# A nanobody against acyl carrier protein

The target is acyl carrier protein from Hyphomicrobiales.

Target sequence: MNVREAVEDAMRQVFPSFTGPVPNELSAADVPGWDSFAHVRLMFEIESRLGCEIDVTQTYEFQDVGELMTHLAGLKHG

Starting nanobody, numbered sequentially rather than by an antibody scheme: EVQLVESGGGLVQPGGSLRLSCAASGGSSSNSLMGWFRQAPGKEREFVAAINMSSGRKAYADSVKGRFTISADNSKNTAYLQMNSLKPEDTAVYYCAKVDENNEVDWGQGTLVTVSS

A model of the two together, with the target as the first chain:
């Protein structure tokens, strides 16, 4: 499973009311309910699908999904 | 609805240790996430630590990384937070939370941790 597929699948599970596409520019401000607990849930859902460890605290500073996916791509085979 | 029973809070001196427990009854054990949040007087509730109960994966806030350890006992549907090297700024009410695969979140009643000489 590639990073984009994992992120999109995880977002649909954590944010069931969000049914649109997940462009690189999408940020937490664009998604209702993306608070700190939802963020932790999202990272765990993503790492479960990718089979890698995500340091959740490093992901709070990302401005959008594009930055998140870039970070995740660096971890996938680390 | 899941019921969460928190325990282990109390008064401790700086540099001391406490171990919090959160036992869950009911709900699904599959793909569940359990975590700890804390709220100090006059502040917003902040993330402390979380563990995926089936995979054992863990996350920590930067402020507690290296000092706190979260763990789980799946046979008891229980998460533990081992808090070492406690500081006065760790003083807060600590809340356990659980979310299942249906995205339903349950919260515990909170347990007070006071770090003071």
């Amino acid at each position: 499973m590639n990073v984009r597929e994992a992120v999109e699948d995880a977002m649909r599970q954590v944010f069931p009311s969000f049914t649109g596409p997940v462009p690189n520019e999408l940020s937490a401000a664009d998604v209702p309910g993306w608070d700190s607990f939802a963020h932790v849930r999202l990272m765990f859902e993503i790492e479960s699908r990718l089979g890698c460890e995500i340091d959740v605290t490093q992901t709070y500073e990302f401005q959008d999904v594009g930055e998140l996916m870039t970070h995740l791509a660096g971890l996938k085979h680390g | 609805e899941v019921q969460l029973v928190e325990s282990g809070g109390g008064l401790v001196q700086p540099g001391g240790s406490l171990r919090l427990s959160c036992a869950a009854s009911g709900g699904s054990s599959s793909n569940s996430l359990m975590g700890w949040f804390r709220q100090a007087p006059g502040k917003e509730r902040e993330f402390v630590a979380a563990i995926n109960m089936s995979s054992g994966r863990k996350a920590y806030a930067d402020s507690v990384k290296g000092r706190f350890t979260i763990s789980a006992d799946n046979s008891k549907n229980t998460a533990y937070l081992q808090m070492n090297s406690l500081k006065p700024e760790d003083t807060a009410v600590y809340y356990c939370a659980k979310v299942d695969e249906n995205n339903e979140v349950d919260w515990g009643q909170g347990t007070l941790v006071t770090v003071s000489s």

All structures and binding outcomes here are computed predictions, with no measurements behind them.

## 1. Positions 50 and 52

With alanine 50 to isoleucine and asparagine 52 to alanine, the binder is predicted to hold the target less tightly than its parent, the starting design. In the parent's CDR2, Ala50 rests against target Phe44 and Asn52 grazes it. The mutant cannot be placed reliably, so crowding by the branched isoleucine is only a possible explanation.

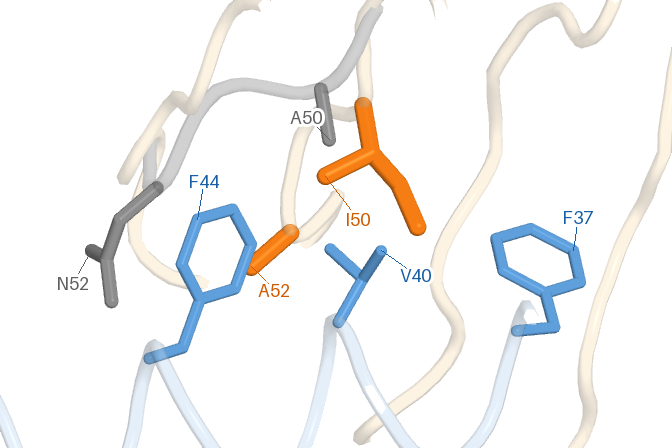
Alanine 50 to isoleucine and asparagine 52 to alanine, with old side chains in gray, new ones in orange and target Phe37, Val40 and Phe44 in blue. Here and below, any dashes link polar atoms that lie close in one sampled model; the text counts only contacts that most of the models share.

## 2. Positions 57 and 100

What arginine 57 to tyrosine and aspartate 100 to glycine do is reduce predicted binding. The parent's Arg57 forms a salt bridge with target Glu47, and the backbone of Asp100, in CDR3, hydrogen bonds to target Arg41. No dependable complex emerges for the mutant. Tyrosine removes a charge and glycine may loosen the loop, so either could be responsible.

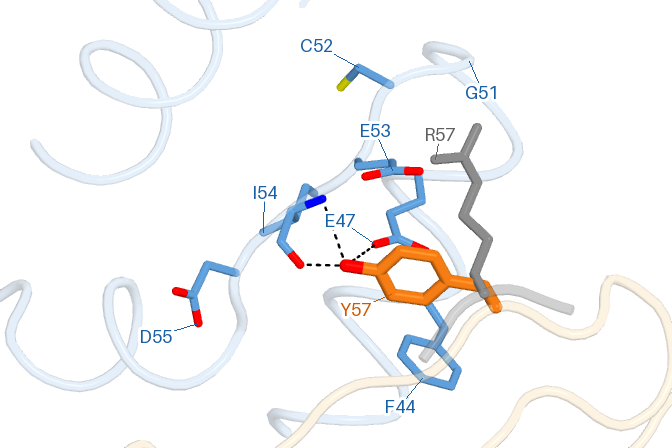
Arginine 57 to tyrosine, with target Phe44, Glu47, Glu53 and neighbors.

## 3. Position 34

Methionine 34 to tryptophan improves predicted binding. Met34, in CDR1, has no consistent contact with the target, and Trp34 only brushes target Phe37, while the salt bridge from binder Lys65 to target Asp55 disappears. These contacts do not explain the gain; the larger ring may instead steady the nanobody's own structure. This mutant becomes the parent.

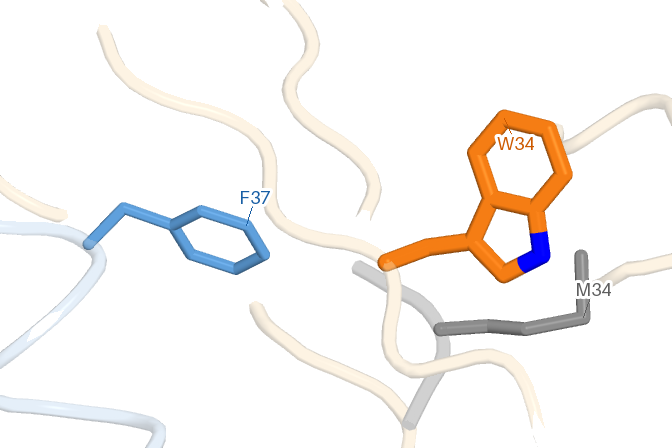
Methionine 34 to tryptophan, with target Phe37.

## 4. Positions 52 and 103

As long as asparagine 52 to arginine and asparagine 103 to aspartate are included together, the binder is expected to track the parent closely. Arg52 keeps the contact with target Phe44 and adds a salt bridge to target Glu45. Asp103 pairs with target Arg41, replacing the asparagine's hydrogen bonds to that residue and to the backbone of target Gln13. Gains and losses may cancel, and the parent is retained.

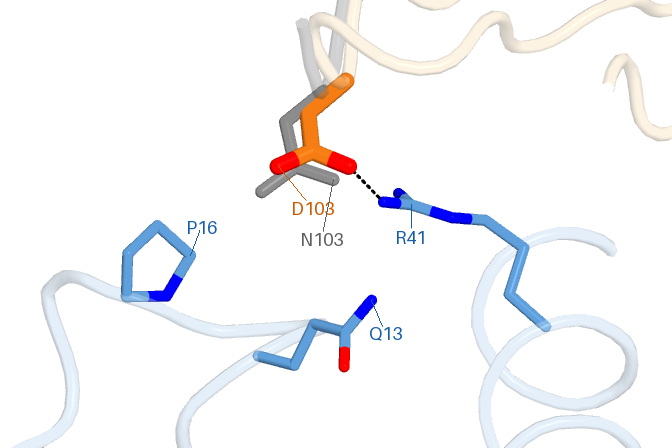
Asparagine 103 to aspartate, with target Gln13, Pro16 and Arg41.

## 5. Position 57

Taken alone, arginine 57 to tyrosine is predicted to make binding far weaker. In this parent, Arg57 lies along target Phe44, forms salt bridges with target Glu47 and Glu53, and hydrogen bonds to the backbone of target Ile54. The mutant's placement is uncertain, but a rigid, neutral ring seems a poor match for this acidic patch.

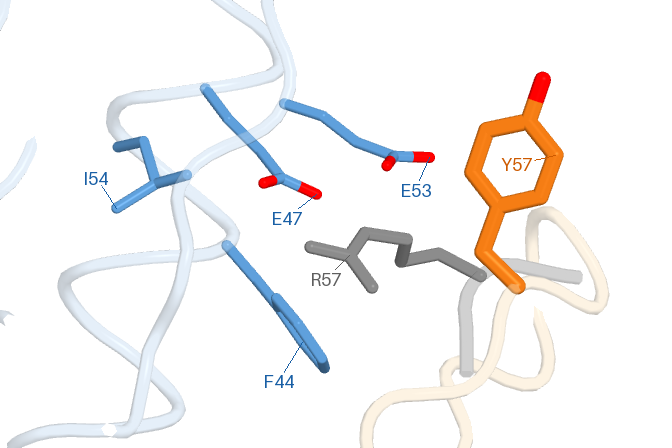
Arginine 57 to tyrosine, laid onto the parent's pose, with target Phe44, Glu47, Glu53 and Ile54.

## 6. Positions 52 and 98

Predicted binding, given asparagine 52 to methionine and lysine 98 to tryptophan, drops. Met52 touches target Glu45 as well as Phe44, while Trp98, like the lysine, only skims target Phe37. Binder Asn103 also gains contact with target Val14. The added contacts leave the decline unexplained, although a nonpolar methionine offers a carboxylate little.

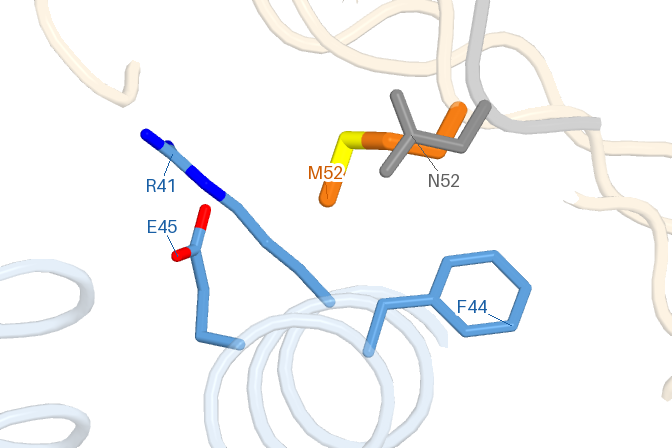
Asparagine 52 to methionine, with target Arg41, Phe44 and Glu45.

## 7. Positions 50 and 59

With alanine 50 to proline and alanine 59 to leucine, the modelled binder appears to bind much less tightly. The parent's alanines sit against target Phe44, and neither replacement does: Pro50 meets target Val40, and Leu59 keeps only target Val56. The binder's framework Phe37 also parts from target Ser36. Small methyl groups may be what lets the target's ring settle here.

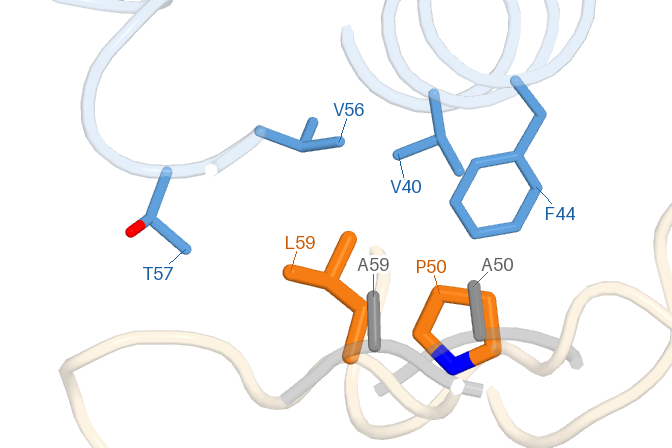
Alanine 50 to proline and alanine 59 to leucine, with target Val40, Phe44, Val56 and Thr57.

## 8. Position 57

What arginine 57 to methionine does is sharply reduce computed binding. Methionine is long and flexible like arginine, but it cannot pair with target Glu47 and Glu53 or donate a hydrogen bond to the target backbone. The mutant has no well-defined binding mode, which suggests that length cannot substitute for the charged tip.

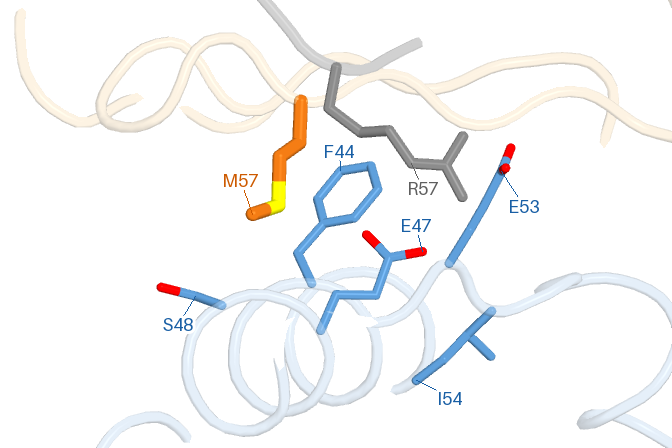
Arginine 57 to methionine, with target Phe44, Glu47, Ser48, Glu53 and Ile54.

## 9. Positions 33 and 59

Leucine 33 to tryptophan, together with alanine 59 to leucine, weakens predicted binding. Trp33 meets the same target residues as the leucine: Phe37, Arg41 and Phe44. Leu59, however, leaves target Val56 and only grazes Val40 and Phe44. Binder Ala50 loses target Phe44, and Arg57 fits less closely against the target's glutamates, as though the added bulk holds the surfaces apart.

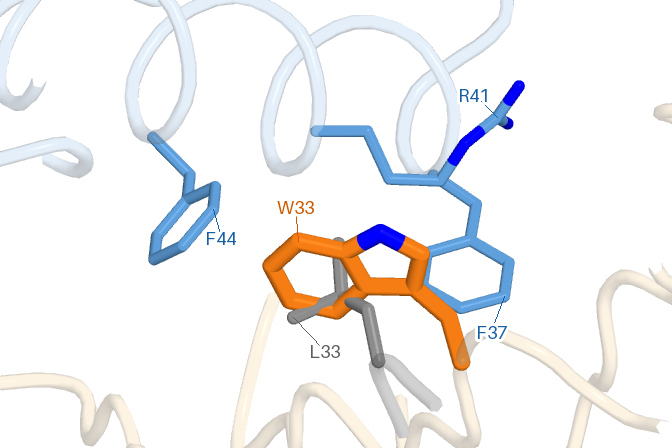
Leucine 33 to tryptophan, with target Phe37, Arg41 and Phe44.

## 10. Positions 50 and 99

When alanine 50 to glycine and valine 99 to asparagine are included, the binder is expected to fall far short of the parent. Lacking a methyl group, Gly50 scarcely reaches target Phe44. Asn99 keeps the valine's contact with target Phe37 but loses Arg41, and binder Arg57 no longer pairs with target Glu53. Poorer nonpolar packing is plausible, but this mutant cannot apportion the loss.

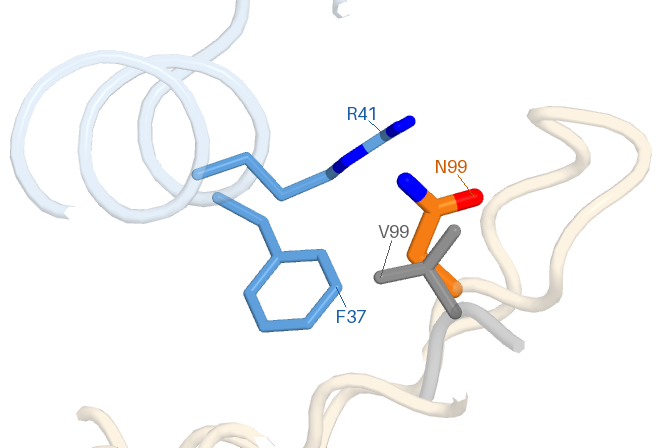
Valine 99 to asparagine, with target Phe37 and Arg41.

## 11. Positions 35 and 52

The mutant combining glycine 35 to proline and asparagine 52 to glycine may well bind far less tightly, according to the prediction. The parent's Gly35 lightly touches target Phe37, and Asn52 lies against target Phe44. No trustworthy arrangement is found for the mutant. Proline may distort the backbone, while glycine removes a contacting side chain.

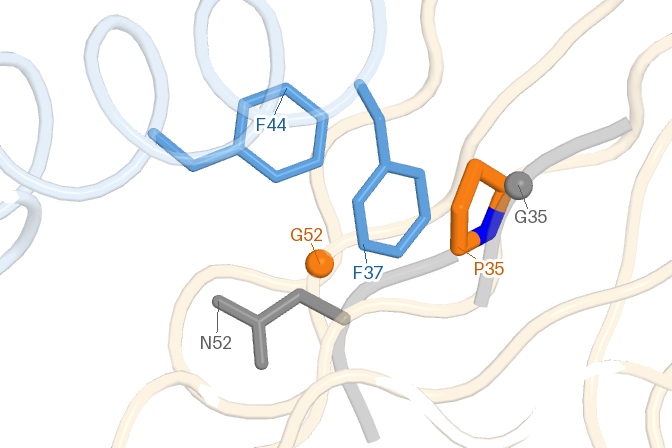
Glycine 35 to proline and asparagine 52 to glycine, with target Phe37 and Phe44.

## 12. Positions 34 and 97

Computed binding, given tryptophan 34 to phenylalanine and alanine 97 to tyrosine, drops steeply. In the parent, target Phe37 rests on Ala97 and brushes Trp34; the mutant's geometry is unresolved. Tyrosine may fill space that the target's ring needs, and giving up the helpful tryptophan could add to the cost.

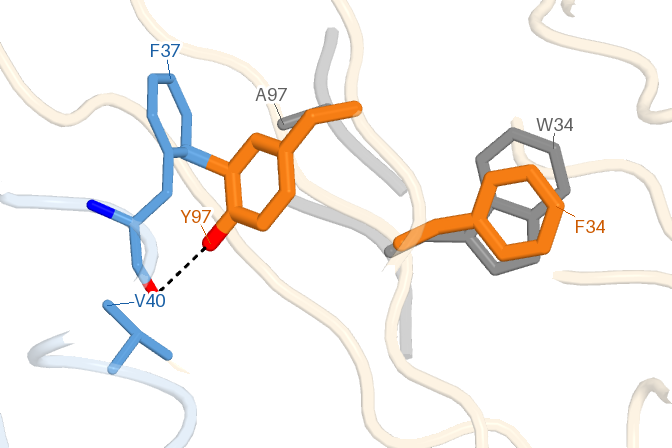
Tryptophan 34 to phenylalanine and alanine 97 to tyrosine, with target Phe37 and Val40.

## 13. Positions 57 and 98

With arginine 57 to serine and lysine 98 to isoleucine, the binder is predicted to bind less tightly. Ser57 still touches target Phe44 and hydrogen bonds to target Glu47, probably a poor exchange for arginine's salt bridges and backbone bond. Target Phe37 also loses its faint contact with binder position 98 and its packing against binder Trp107.

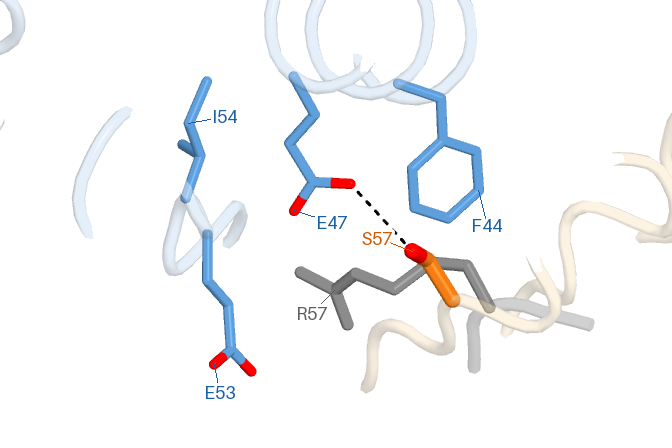
Arginine 57 to serine, with target Phe44, Glu47, Glu53 and Ile54.

## 14. Positions 33 and 52

What leucine 33 to isoleucine and asparagine 52 to arginine do is boost predicted binding. Ile33 retains target Phe37 and Phe44 but releases Arg41. Arg52 lies against target Phe44 as the asparagine does, and adds a hydrogen bond to its backbone and a salt bridge to target Glu45. Elsewhere, binder Asp62 gains contact with target Thr57, and binder Arg57 loses its bridge to target Glu53.

Arginine seems well suited to this acidic stretch of helix, but it brings no net gain in mutant 4, so the credit belongs to the pair. This mutant becomes the parent.

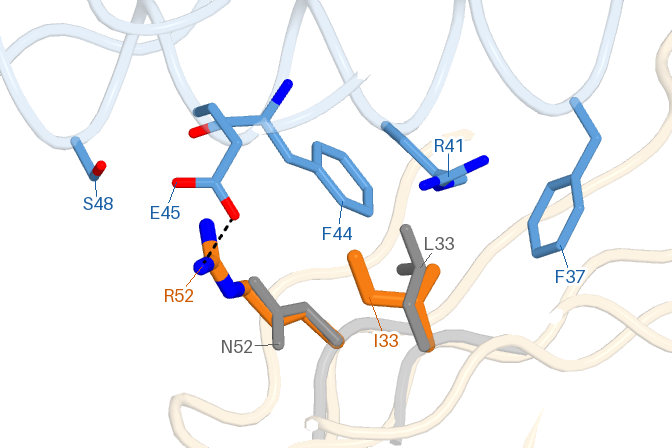
Leucine 33 to isoleucine and asparagine 52 to arginine, with target Phe37, Arg41, Phe44, Glu45 and Ser48.

## 15. Positions 97 and 99

Alanine 97 to phenylalanine, together with valine 99 to tyrosine, greatly weakens modelled binding. Phe97 still meets target Phe37, but Tyr99 leaves that ring and keeps only target Arg41. The disturbance spreads: binder Ile33 loses target Phe37, Arg52 its bridge to target Glu45, and Arg57 its contact with target Phe44. The new rings probably overfill the site.

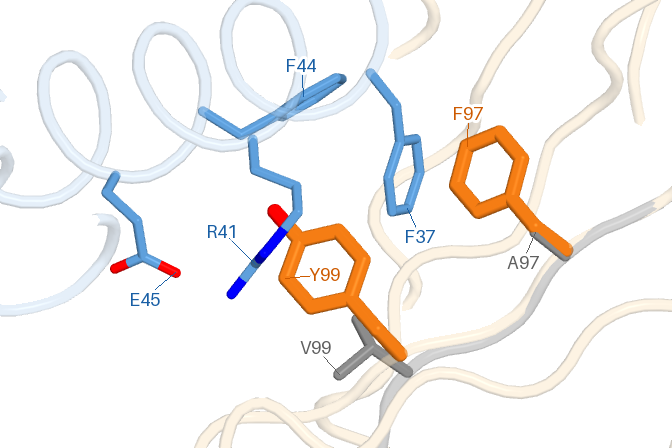
Alanine 97 to phenylalanine and valine 99 to tyrosine, with the parent laid onto the new pose beside target Phe37, Arg41, Phe44 and Glu45.

## 16. Position 99

With valine 99 to asparagine included, the binder is expected to keep pace with the parent. Asn99 retains target Arg41 and loses target Phe37, so that contact seems dispensable here. This points toward Gly50 as the greater problem in mutant 10, although the parents differ. Val99 stays.

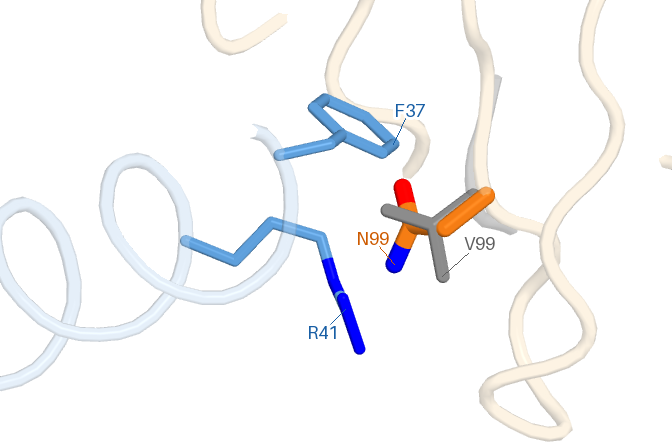
Valine 99 to asparagine, with target Phe37 and Arg41.

## 17. Positions 33 and 51

The mutant carrying isoleucine 33 to leucine and isoleucine 51 to leucine is predicted to bind far less tightly than the parent. Leu33 regains target Arg41 while keeping Phe37 and Phe44, and either side chain at 51 only skims target Phe44. The contacts do not account for the loss. Since Leu33 and Arg52 coexist without a net penalty in mutant 4, altered support for CDR2 at position 51 is one possibility.

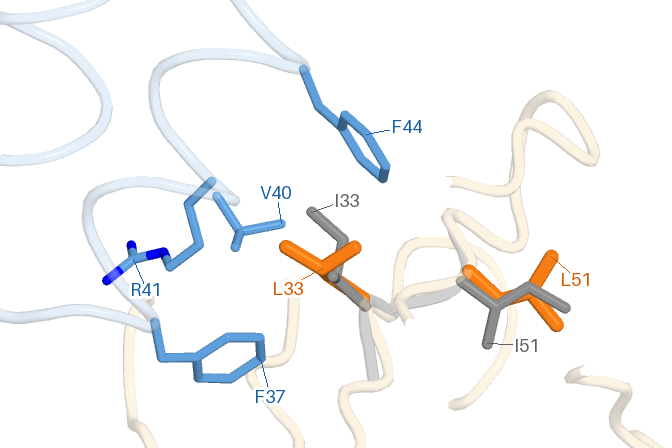
Isoleucine 33 to leucine and isoleucine 51 to leucine, with target Phe37, Val40, Arg41 and Phe44.

## 18. Positions 32 and 105

Predicted binding, given serine 32 to leucine and valine 105 to aspartate, rises. Position 32 has no lasting target contact before or after. Asp105 preserves the valine's contact with target Phe37 and adds a salt bridge to target Arg41, despite approaching the like charge of target Asp35. Binder Trp107 now hydrogen bonds to that aspartate. Binder Arg57 recovers its bridge to target Glu53 while fitting less closely against Glu47, and binder Asp62 leaves target Thr57.

The new charge pairing is a plausible cause, though an indirect effect of Leu32 cannot be excluded. Both mutations are carried forward.

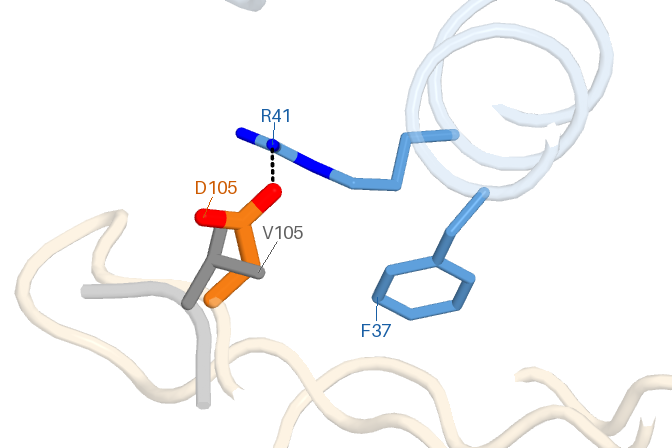
Valine 105 to aspartate, with target Phe37 and Arg41.

## 19. Position 57

With arginine 57 to serine, the modelled binder appears to bind far less tightly. Ser57 merely grazes target Phe44, giving up the salt bridges to target Glu47 and Glu53 and the backbone bond to target Ile54. Binder Trp107 also loses its hydrogen bond to target Asp35. A short, neutral side chain apparently cannot satisfy this patch, and the parent is retained.

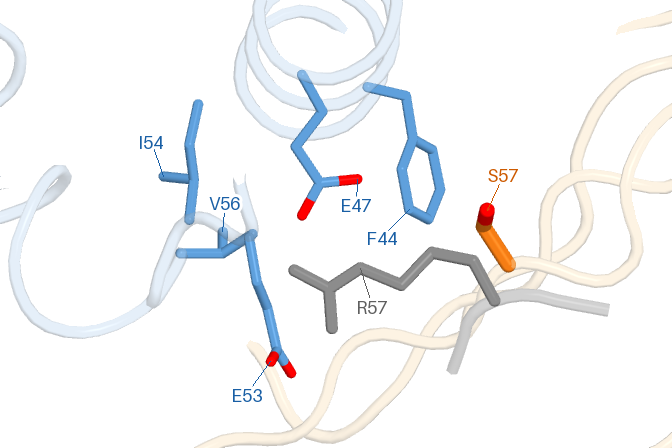
Arginine 57 to serine, with target Phe44, Glu47, Glu53, Ile54 and Val56.

## The resulting design and the target's preferences

The best design is mutant 18, predicted to bind far better than the starting nanobody. It carries serine 32 to leucine, leucine 33 to isoleucine, methionine 34 to tryptophan, asparagine 52 to arginine and valine 105 to aspartate.

Final sequence: EVQLVESGGGLVQPGGSLRLSCAASGGSSSNLIWGWFRQAPGKEREFVAAIRMSSGRKAYADSVKGRFTISADNSKNTAYLQMNSLKPEDTAVYYCAKVDENNEDDWGQGTLVTVSS

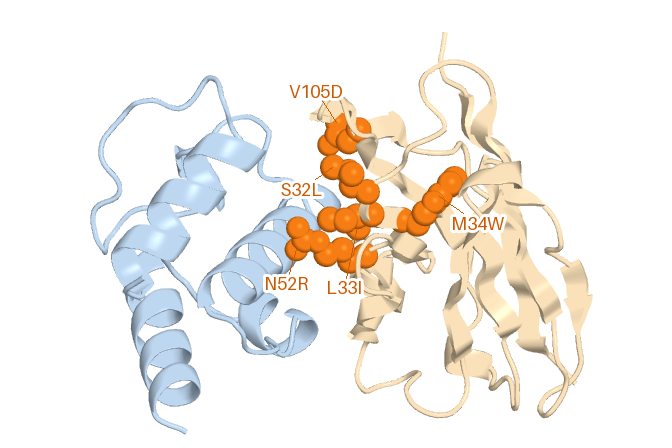
The final complex, with the target in pale blue, the binder in pale orange and the side chains that differ from the start as orange spheres.

The predictions favor a closely fitting nonpolar surface for the target's helical Phe37 and Phe44. Binder Ile33 spans these rings, Ala50, Ala59 and Ala97 touch them while leaving room, and the binder's framework Phe37 and Phe47 cover target Val40. Tryptophan is favored at binder position 34 despite little direct contact, while position 99 can accept valine or asparagine.

Around this core, the predictions favor complementary charges. The clearest case is binder Arg57, facing target Glu47 and Glu53, where tyrosine, methionine and serine each cost heavily. Binder Arg52 opposite target Glu45 and binder Asp105 opposite target Arg41 fit the same pattern, although each improves the design only as tested with a partner mutation.

The changes to avoid, besides replacing Arg57, are inferred from paired mutations: added bulk at binder positions 50, 59 and 97, proline at 35 or 50, glycine at 50, and possibly leucine at 51.